The target is a DUF2188 domain-containing protein from Ruthgordonvirinae, or possibly one domain of it: MAKRGERRPWKVSYEWSSGIRGKDAYSSREVAEMHADRIRAAGEGREDSDVVVKVEYQPTKPRNPVA

The starting binder is a nanobody: QVQLQESGGGLVQAGGSLRLSCAASGSISNFRFTGWYRQAPGKEREFVAGIFSSGVTNYADSVKGRFTISRDNAKNTVYLQMNSLKPEDTAVYYCAVAEDTGTFSIKRLVESMDYWGQGTQVTVSS

Predicted starting complex, target first:
């Protein structure tokens, strides 16, 4: 569970050939890449299981965490 | 230019074990995905096992629990440990790598791979 105000600039987005989409954000590249690869692996053994997965660095503006 | 060299194939009796190796010119840790594929006579090449640079692994249902893929970055080598071998596992085994996993399909993995090895024969006798 991320702490309040923690930056999560590492965005993972995906789209399956079925049209199912999702996205999430992570604080580290290593964790984001791991989740991206888990999504890529999820179609194992399924016919026509194509997925596009992107891992992008998109820094977010900080919130005023205690203002 | 990347070259992949498989080794470790051979003749083994059913129930036996083999370990295949895939050594790359250059660092295998720079590839986003490394996979083992196999092709039996008269059949299409099929996915066996793969490992992403993150360490995430993938197995075909037919080999789960019997085969284990692993990577040794110090040796720039990916291994396939094959246990409890069956005659149905008889095939030429290929390693392959992908530099980019953008549009990625497990079903179409042959089309997604950038470099292929020349293959190593595994023959499992009854």
């Amino acid at each position: 569970m991320a702490k309040r105000g923690e930056r999560r600039p590492w965005k993972v987005s995906y789209e399956w050939s079925s049209g199912i989409r999702g996205k999430d954000a992570y604080s580290s590249r290593e964790v984001a890449e791991m989740h991206a690869d888990r999504i890529r692996a999820a179609g194992e053994g399924r016919e026509d299981s194509d997925v596009v997965v992107k891992v992008e660095y998109q820094p977010t503006k900080p919130r005023n965490p205690v203002a | 230019q990347v070259q992949l060299q498989e080794s470790g194939g051979g003749l083994v009796q059913a129930g036996g074990s083999l370990r295949l190796s895939c050594a790359a010119s250059g660092s295998i840790s720079n590839f986003r995905f490394t996979g083992w594929y196999r092709q039996a006579p008269g059949k299409e090449r099929e996915f066996v096992a793969g490992i992403f640079s993150s360490g995430v692994t993938n197995y075909a249902d037919s080999v789960k629990g019997r085969f284990t893929i692993s990577r040794d970055n110090a040796k720039n080598t990916v291994y396939l440990q094959m246990n409890s071998l069956k005659p149905e596992d008889t095939a030429v085994y290929y390693c392959a790598v992908a530099e980019d996993t953008g549009t990625f399909s497990i079903k179409r993995l042959v089309e997604s791979m950038d470099y292929w090895g020349q293959g190593t024969q595994v023959t499992v006798s009854s």

The site spans a target helix (Glu33 to Glu44), a loop (Arg46 to Asp50) and a strand (Val51 to Val53). The nanobody's CDR1 and CDR2 loops meet the helix, while CDR3 reaches all three parts. Numbering is sequential along each chain, not by an antibody scheme. All structures and outcomes here are a model's predictions, plausible but never measured.

Q: What do Ser54Asn in CDR2 and Phe104Tyr in CDR3 do to the starting binder?

A: Predicted affinity falls, so the start remains the running best. Binder Ser54 hydrogen-bonds to target Asp37, while Phe104 rests on target Arg40 and pairs backbones with target Val51. The variant cannot be placed reliably, leaving the cause open.

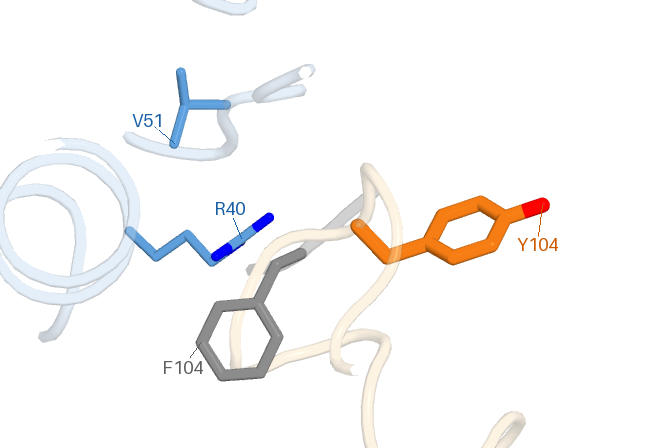
Phe104Tyr, with the old side chain gray, the new one orange, and target Arg40 and Val51 blue. In every panel, a dashed line is a polar contact in that particular model; the discussion ignores those that don't recur across predictions.

Q: What if Phe104Tyr comes with Ser105Glu instead?

A: This variant is expected to be a weaker binder and is dropped. Its placement is uncertain, but Ser105 normally hydrogen-bonds to target Asp50, which might repel a glutamate. The tyrosine could also contribute.

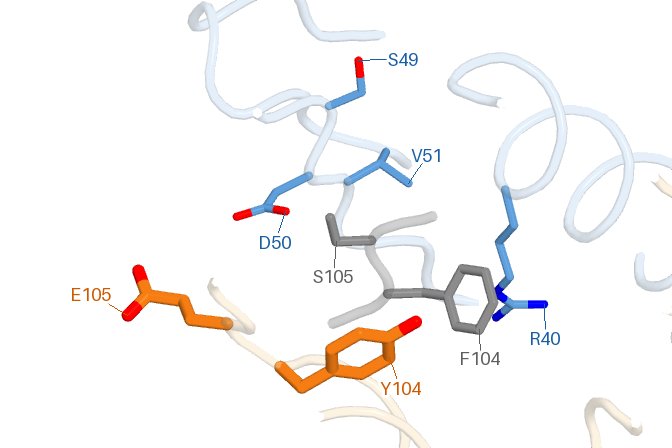
Phe104Tyr and Ser105Glu laid onto the earlier pose, with target Arg40, Ser49, Asp50 and Val51.

Q: How does the CDR3 charge reversal Glu111Lys fare?

A: Predicted affinity is about the same, and the change is not kept. Neither side chain makes lasting contact with the target.

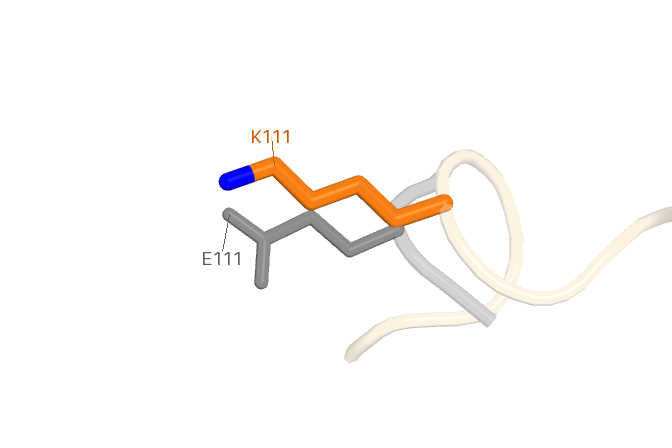
Glu111Lys, with no target residue near enough to draw.

Q: What about Asn58Ile in CDR2 with Thr101Val in CDR3?

A: Predicted affinity rises sharply, making this the running best. Ile58 lies against target Ala41 and Glu44, as asparagine did. Val101 stays against target Arg40 but gives up threonine's hydrogen bonds to it. Nonpolar side chains may be easier to bury against these residues' carbon atoms, though the two changes share the credit.

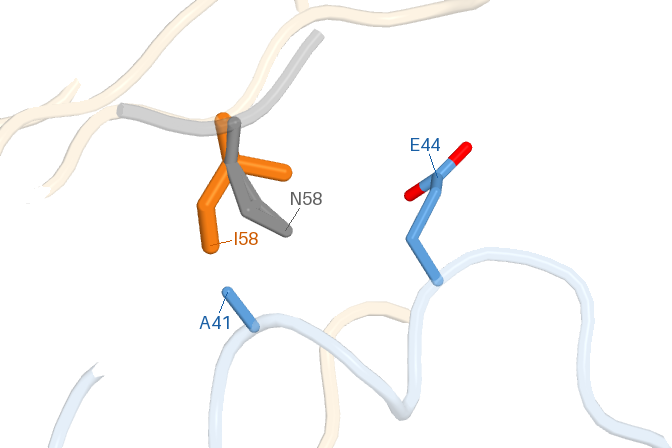
Asn58Ile beside target Ala41 and Glu44.

Q: Does Phe31Tyr in CDR1 make a difference?

A: It is predicted to be tolerated, without benefit, and is left behind. Neither ring steadily engages the target, although binder Lys107 gains contact with target Glu47.

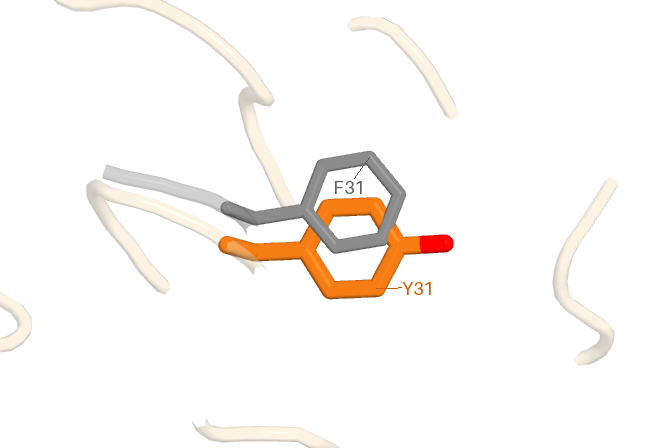
Phe31Tyr, with no target residue within drawing range.

Q: What happens with Val101Thr and Glu111Lys together?

A: They are expected to hurt and are discarded. Thr101 still lies on target Arg40 and regains a backbone hydrogen bond, while position 111 stays unengaged. Since Glu111Lys alone was neutral earlier, losing valine is the likelier cause.

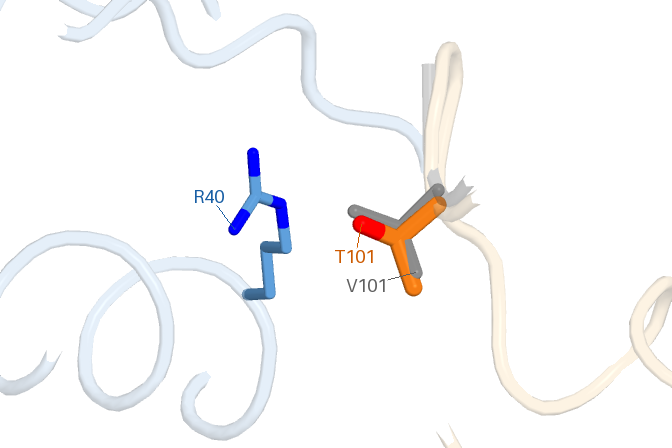
Val101Thr beside target Arg40.

Q: And Val101Thr with Ile58Leu?

A: The variant is inferior by the score, so Ile58 and Val101 stay. Leu58 touches target Ala41 but loses Glu44, and Thr101 hydrogen-bonds to target Arg40. Again an added bond brings no overall gain, though leucine's share cannot be separated.

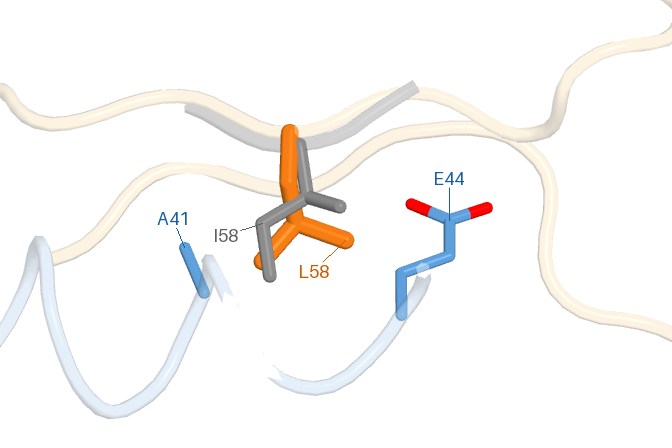
Ile58Leu beside target Ala41 and Glu44.

Q: What does Gly102Phe do in CDR3?

A: Predicted affinity falls, and glycine stays. Either residue only grazes target Val51 to Val53, but neighboring binder Thr103 loses contact with target Val52. Glycine's flexibility may help the loop settle along the strand.

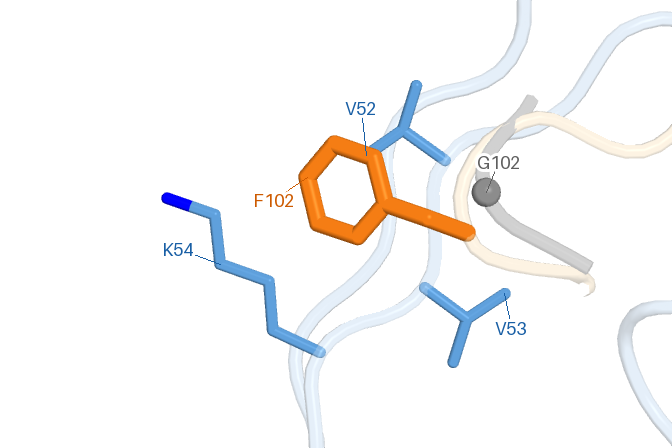
Gly102Phe near target Val52, Val53 and Lys54.

Q: How do Ser54Ala and Ile106Thr fare together?

A: They are predicted to be very damaging and are rejected. Ala54 touches target Glu33 and Met34 but lacks the hydroxyl that bonded to Asp37. In CDR3, where Ile106 only brushed target Glu44, threonine contacts target Gly43 and Glu44 and hydrogen-bonds to Ser49 and the Gly43 backbone. The lost serine bond may outweigh these gains, or burying threonine may itself be costly.

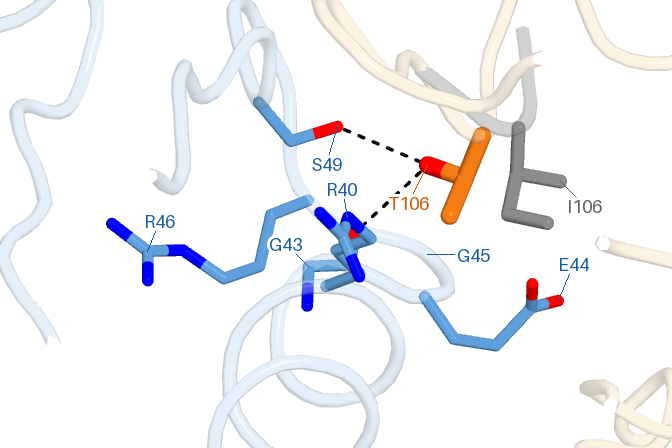
Ile106Thr among target Arg40, Gly43, Glu44, Gly45, Arg46 and Ser49.

Q: What follows from Arg32Tyr in CDR1 and Arg108Gly in CDR3?

A: A far weaker binder is expected, and both arginines stay. Arg32 forms a salt bridge with target Asp37, and Arg108 with target Asp50. Removing both charges plausibly explains why the variant has no dependable pose.

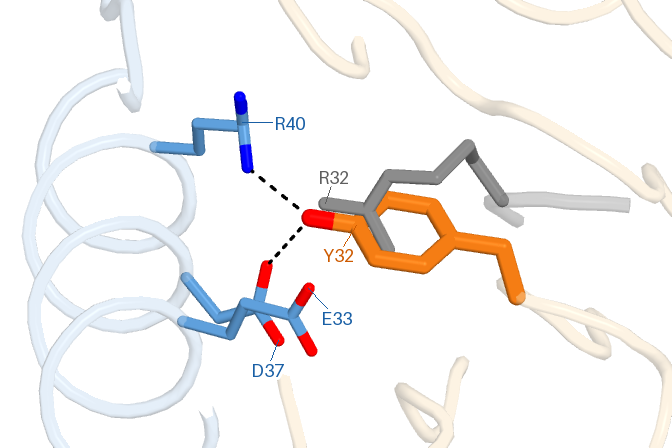
Arg32Tyr near target Glu33, Asp37 and Arg40.

Q: What about Phe104Glu with Ser105Asn?

A: The pair is expected to hurt and is not adopted. The binder shifts, and position 104 trades its hold on target Arg40 and Val51 for a faint touch on Val52 and Lys54. Position 105 loses its hydrogen bonds to target Ser49 and Asp50. New contacts from binder Phe47 and Lys107 apparently do not compensate.

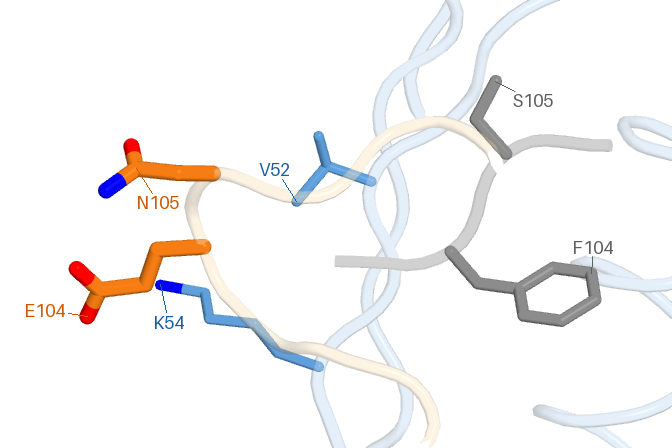
Phe104Glu and Ser105Asn near target Val52 and Lys54, with the old binder laid onto the new pose.

Q: What does Arg108Tyr do alone?

A: Predicted affinity falls steeply, so arginine remains. The salt bridge to target Asp50 disappears, along with binder Phe104's backbone bond to target Val51 and binder Ser105's packing against Asp50. The charge pair seems to anchor this stretch of CDR3.

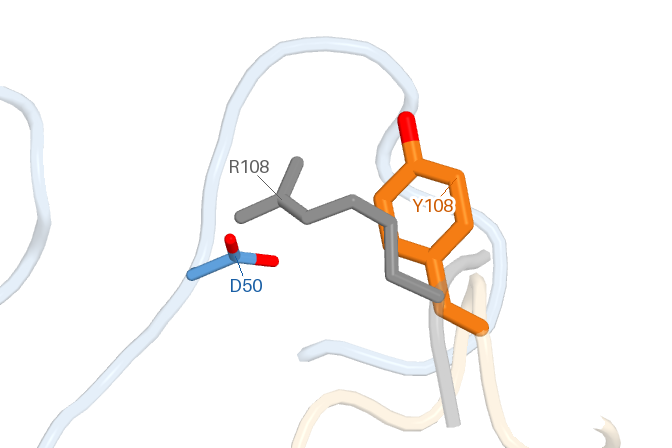
Arg108Tyr near target Asp50.

Q: How does the binder respond to Phe33Ile in CDR1 and Ser53Arg in CDR2?

A: The pair is predicted to be advantageous and joins the running best. Neither position steadily touches the target, before or after. Elsewhere, binder Arg108 gains packing against target Asp50, and binder Asp61 is no longer near the like-charged target Glu44. The benefit may be indirect, and neither change is isolated.

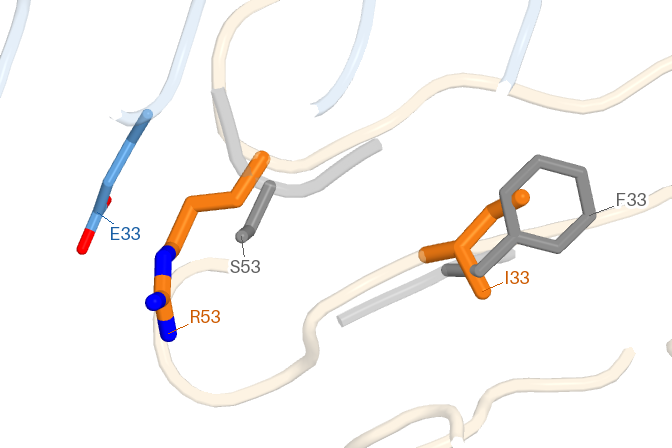
Binder changes Ser53Arg and Phe33Ile, with target Glu33.

Q: What is the effect of Glu99Pro in CDR3?

A: This variant is expected to be a stronger binder and becomes the running best. Neither residue holds the target directly, so proline may act by restricting the loop's shape. Binder Arg32, Phe52 and Ser54 gain packing against target Arg40, Ala41 and Glu33, respectively. Binder Ile58, Val101 and Thr103 lose theirs against target Ala41, Arg40 and Val52.

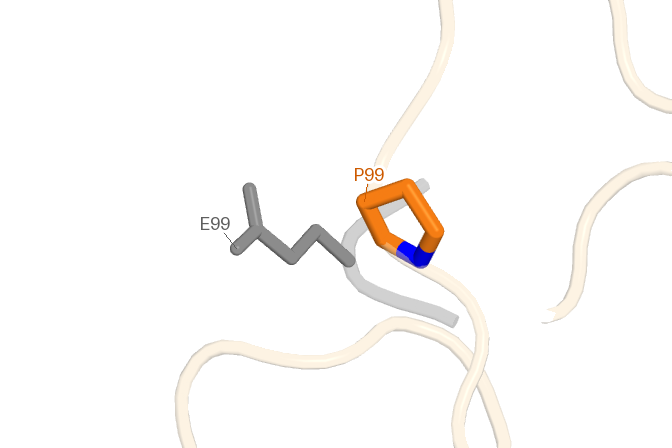
Glu99Pro, with the old binder laid onto the new pose and no target residue close enough to show.

Q: How does Arg108Lys compare?

A: Predicted affinity holds roughly level, and arginine is retained. Lysine preserves the salt bridge to target Asp50, suggesting that positive charge is what this position needs.

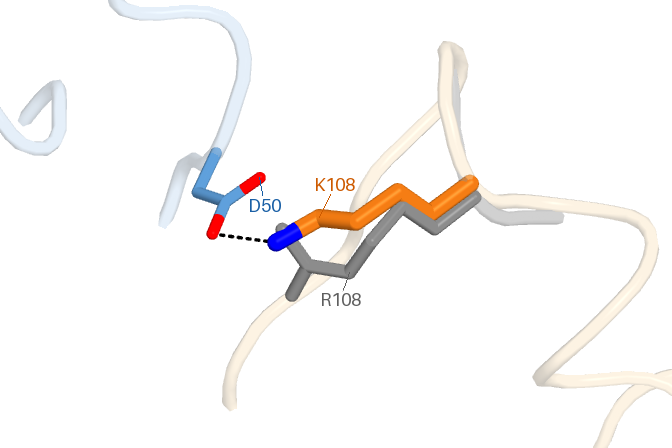
Arg108Lys beside target Asp50.

Q: What happens with Ile106Arg?

A: It is expected to hurt badly and is dropped. Arginine still lies against target Gly43 and Glu44, and binder Ile58 regains target Ala41. However, binder Lys107 loses target Glu44 and its bond to the Arg46 backbone, while binder Ser54 loses its backbone bond to target Asp37. The long, charged side chain may unsettle the wider fit.

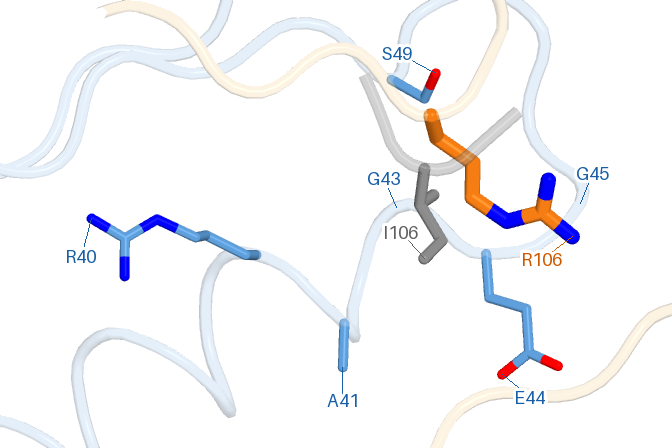
Ile106Arg among target Arg40, Ala41, Gly43, Glu44, Gly45 and Ser49.

Q: What about Arg32Tyr combined with Ser54Phe?

A: The variant is far inferior by the score, and the running best stands. Both original side chains grip target Asp37, by a salt bridge and a hydrogen bond. No trustworthy pose emerges, so lost polar bonds and crowding by the rings are only possible explanations.

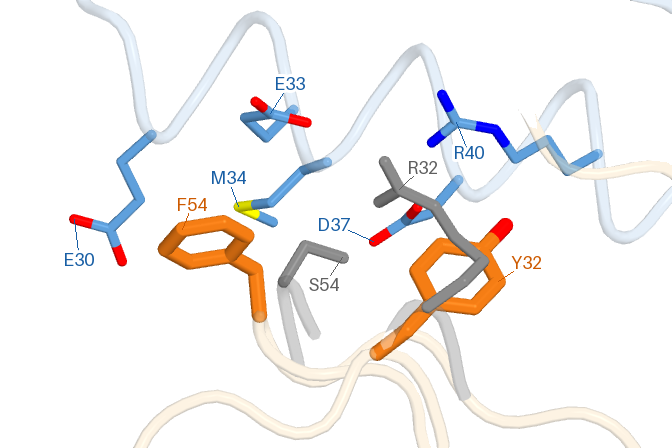
Ser54Phe and Arg32Tyr near target Glu30, Glu33, Met34, Asp37 and Arg40.

The best design overall carries Phe33Ile, Ser53Arg, Asn58Ile, Glu99Pro and Thr101Val, has a confidently modelled interface, and is expected to be a far stronger binder than the start: QVQLQESGGGLVQAGGSLRLSCAASGSISNFRITGWYRQAPGKEREFVAGIFRSGVTIYADSVKGRFTISRDNAKNTVYLQMNSLKPEDTAVYYCAVAPDVGTFSIKRLVESMDYWGQGTQVTVSS

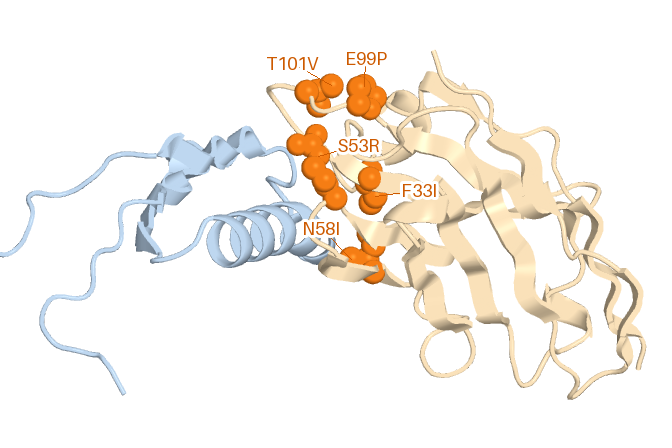
The final complex, with the target pale blue, the binder pale orange and the changed side chains as orange spheres.

The predictions favor a binder that satisfies two target aspartates. Asp37 takes a positive charge from binder Arg32 and a small hydroxyl side chain from Ser54. Asp50 similarly takes arginine or lysine at binder position 108 and a hydrogen bond from Ser105. Around these anchors, the binder's nonpolar Phe52, Val56, Phe104 and Ile106 cover the helix, Phe104 pairs backbones with target Val51, and Lys107 bonds to the backbone of target Arg46.

The predictions also favor binder Pro99 and the pairs Ile58 with Val101 and Ile33 with Arg53, though none is a steady contact in the final complex. They disfavor losing the charge at 108, adding bulk at 102 and placing arginine at 106. On the less direct evidence of paired changes, they also argue against replacing Arg32, Ser54, Phe104 or Ser105.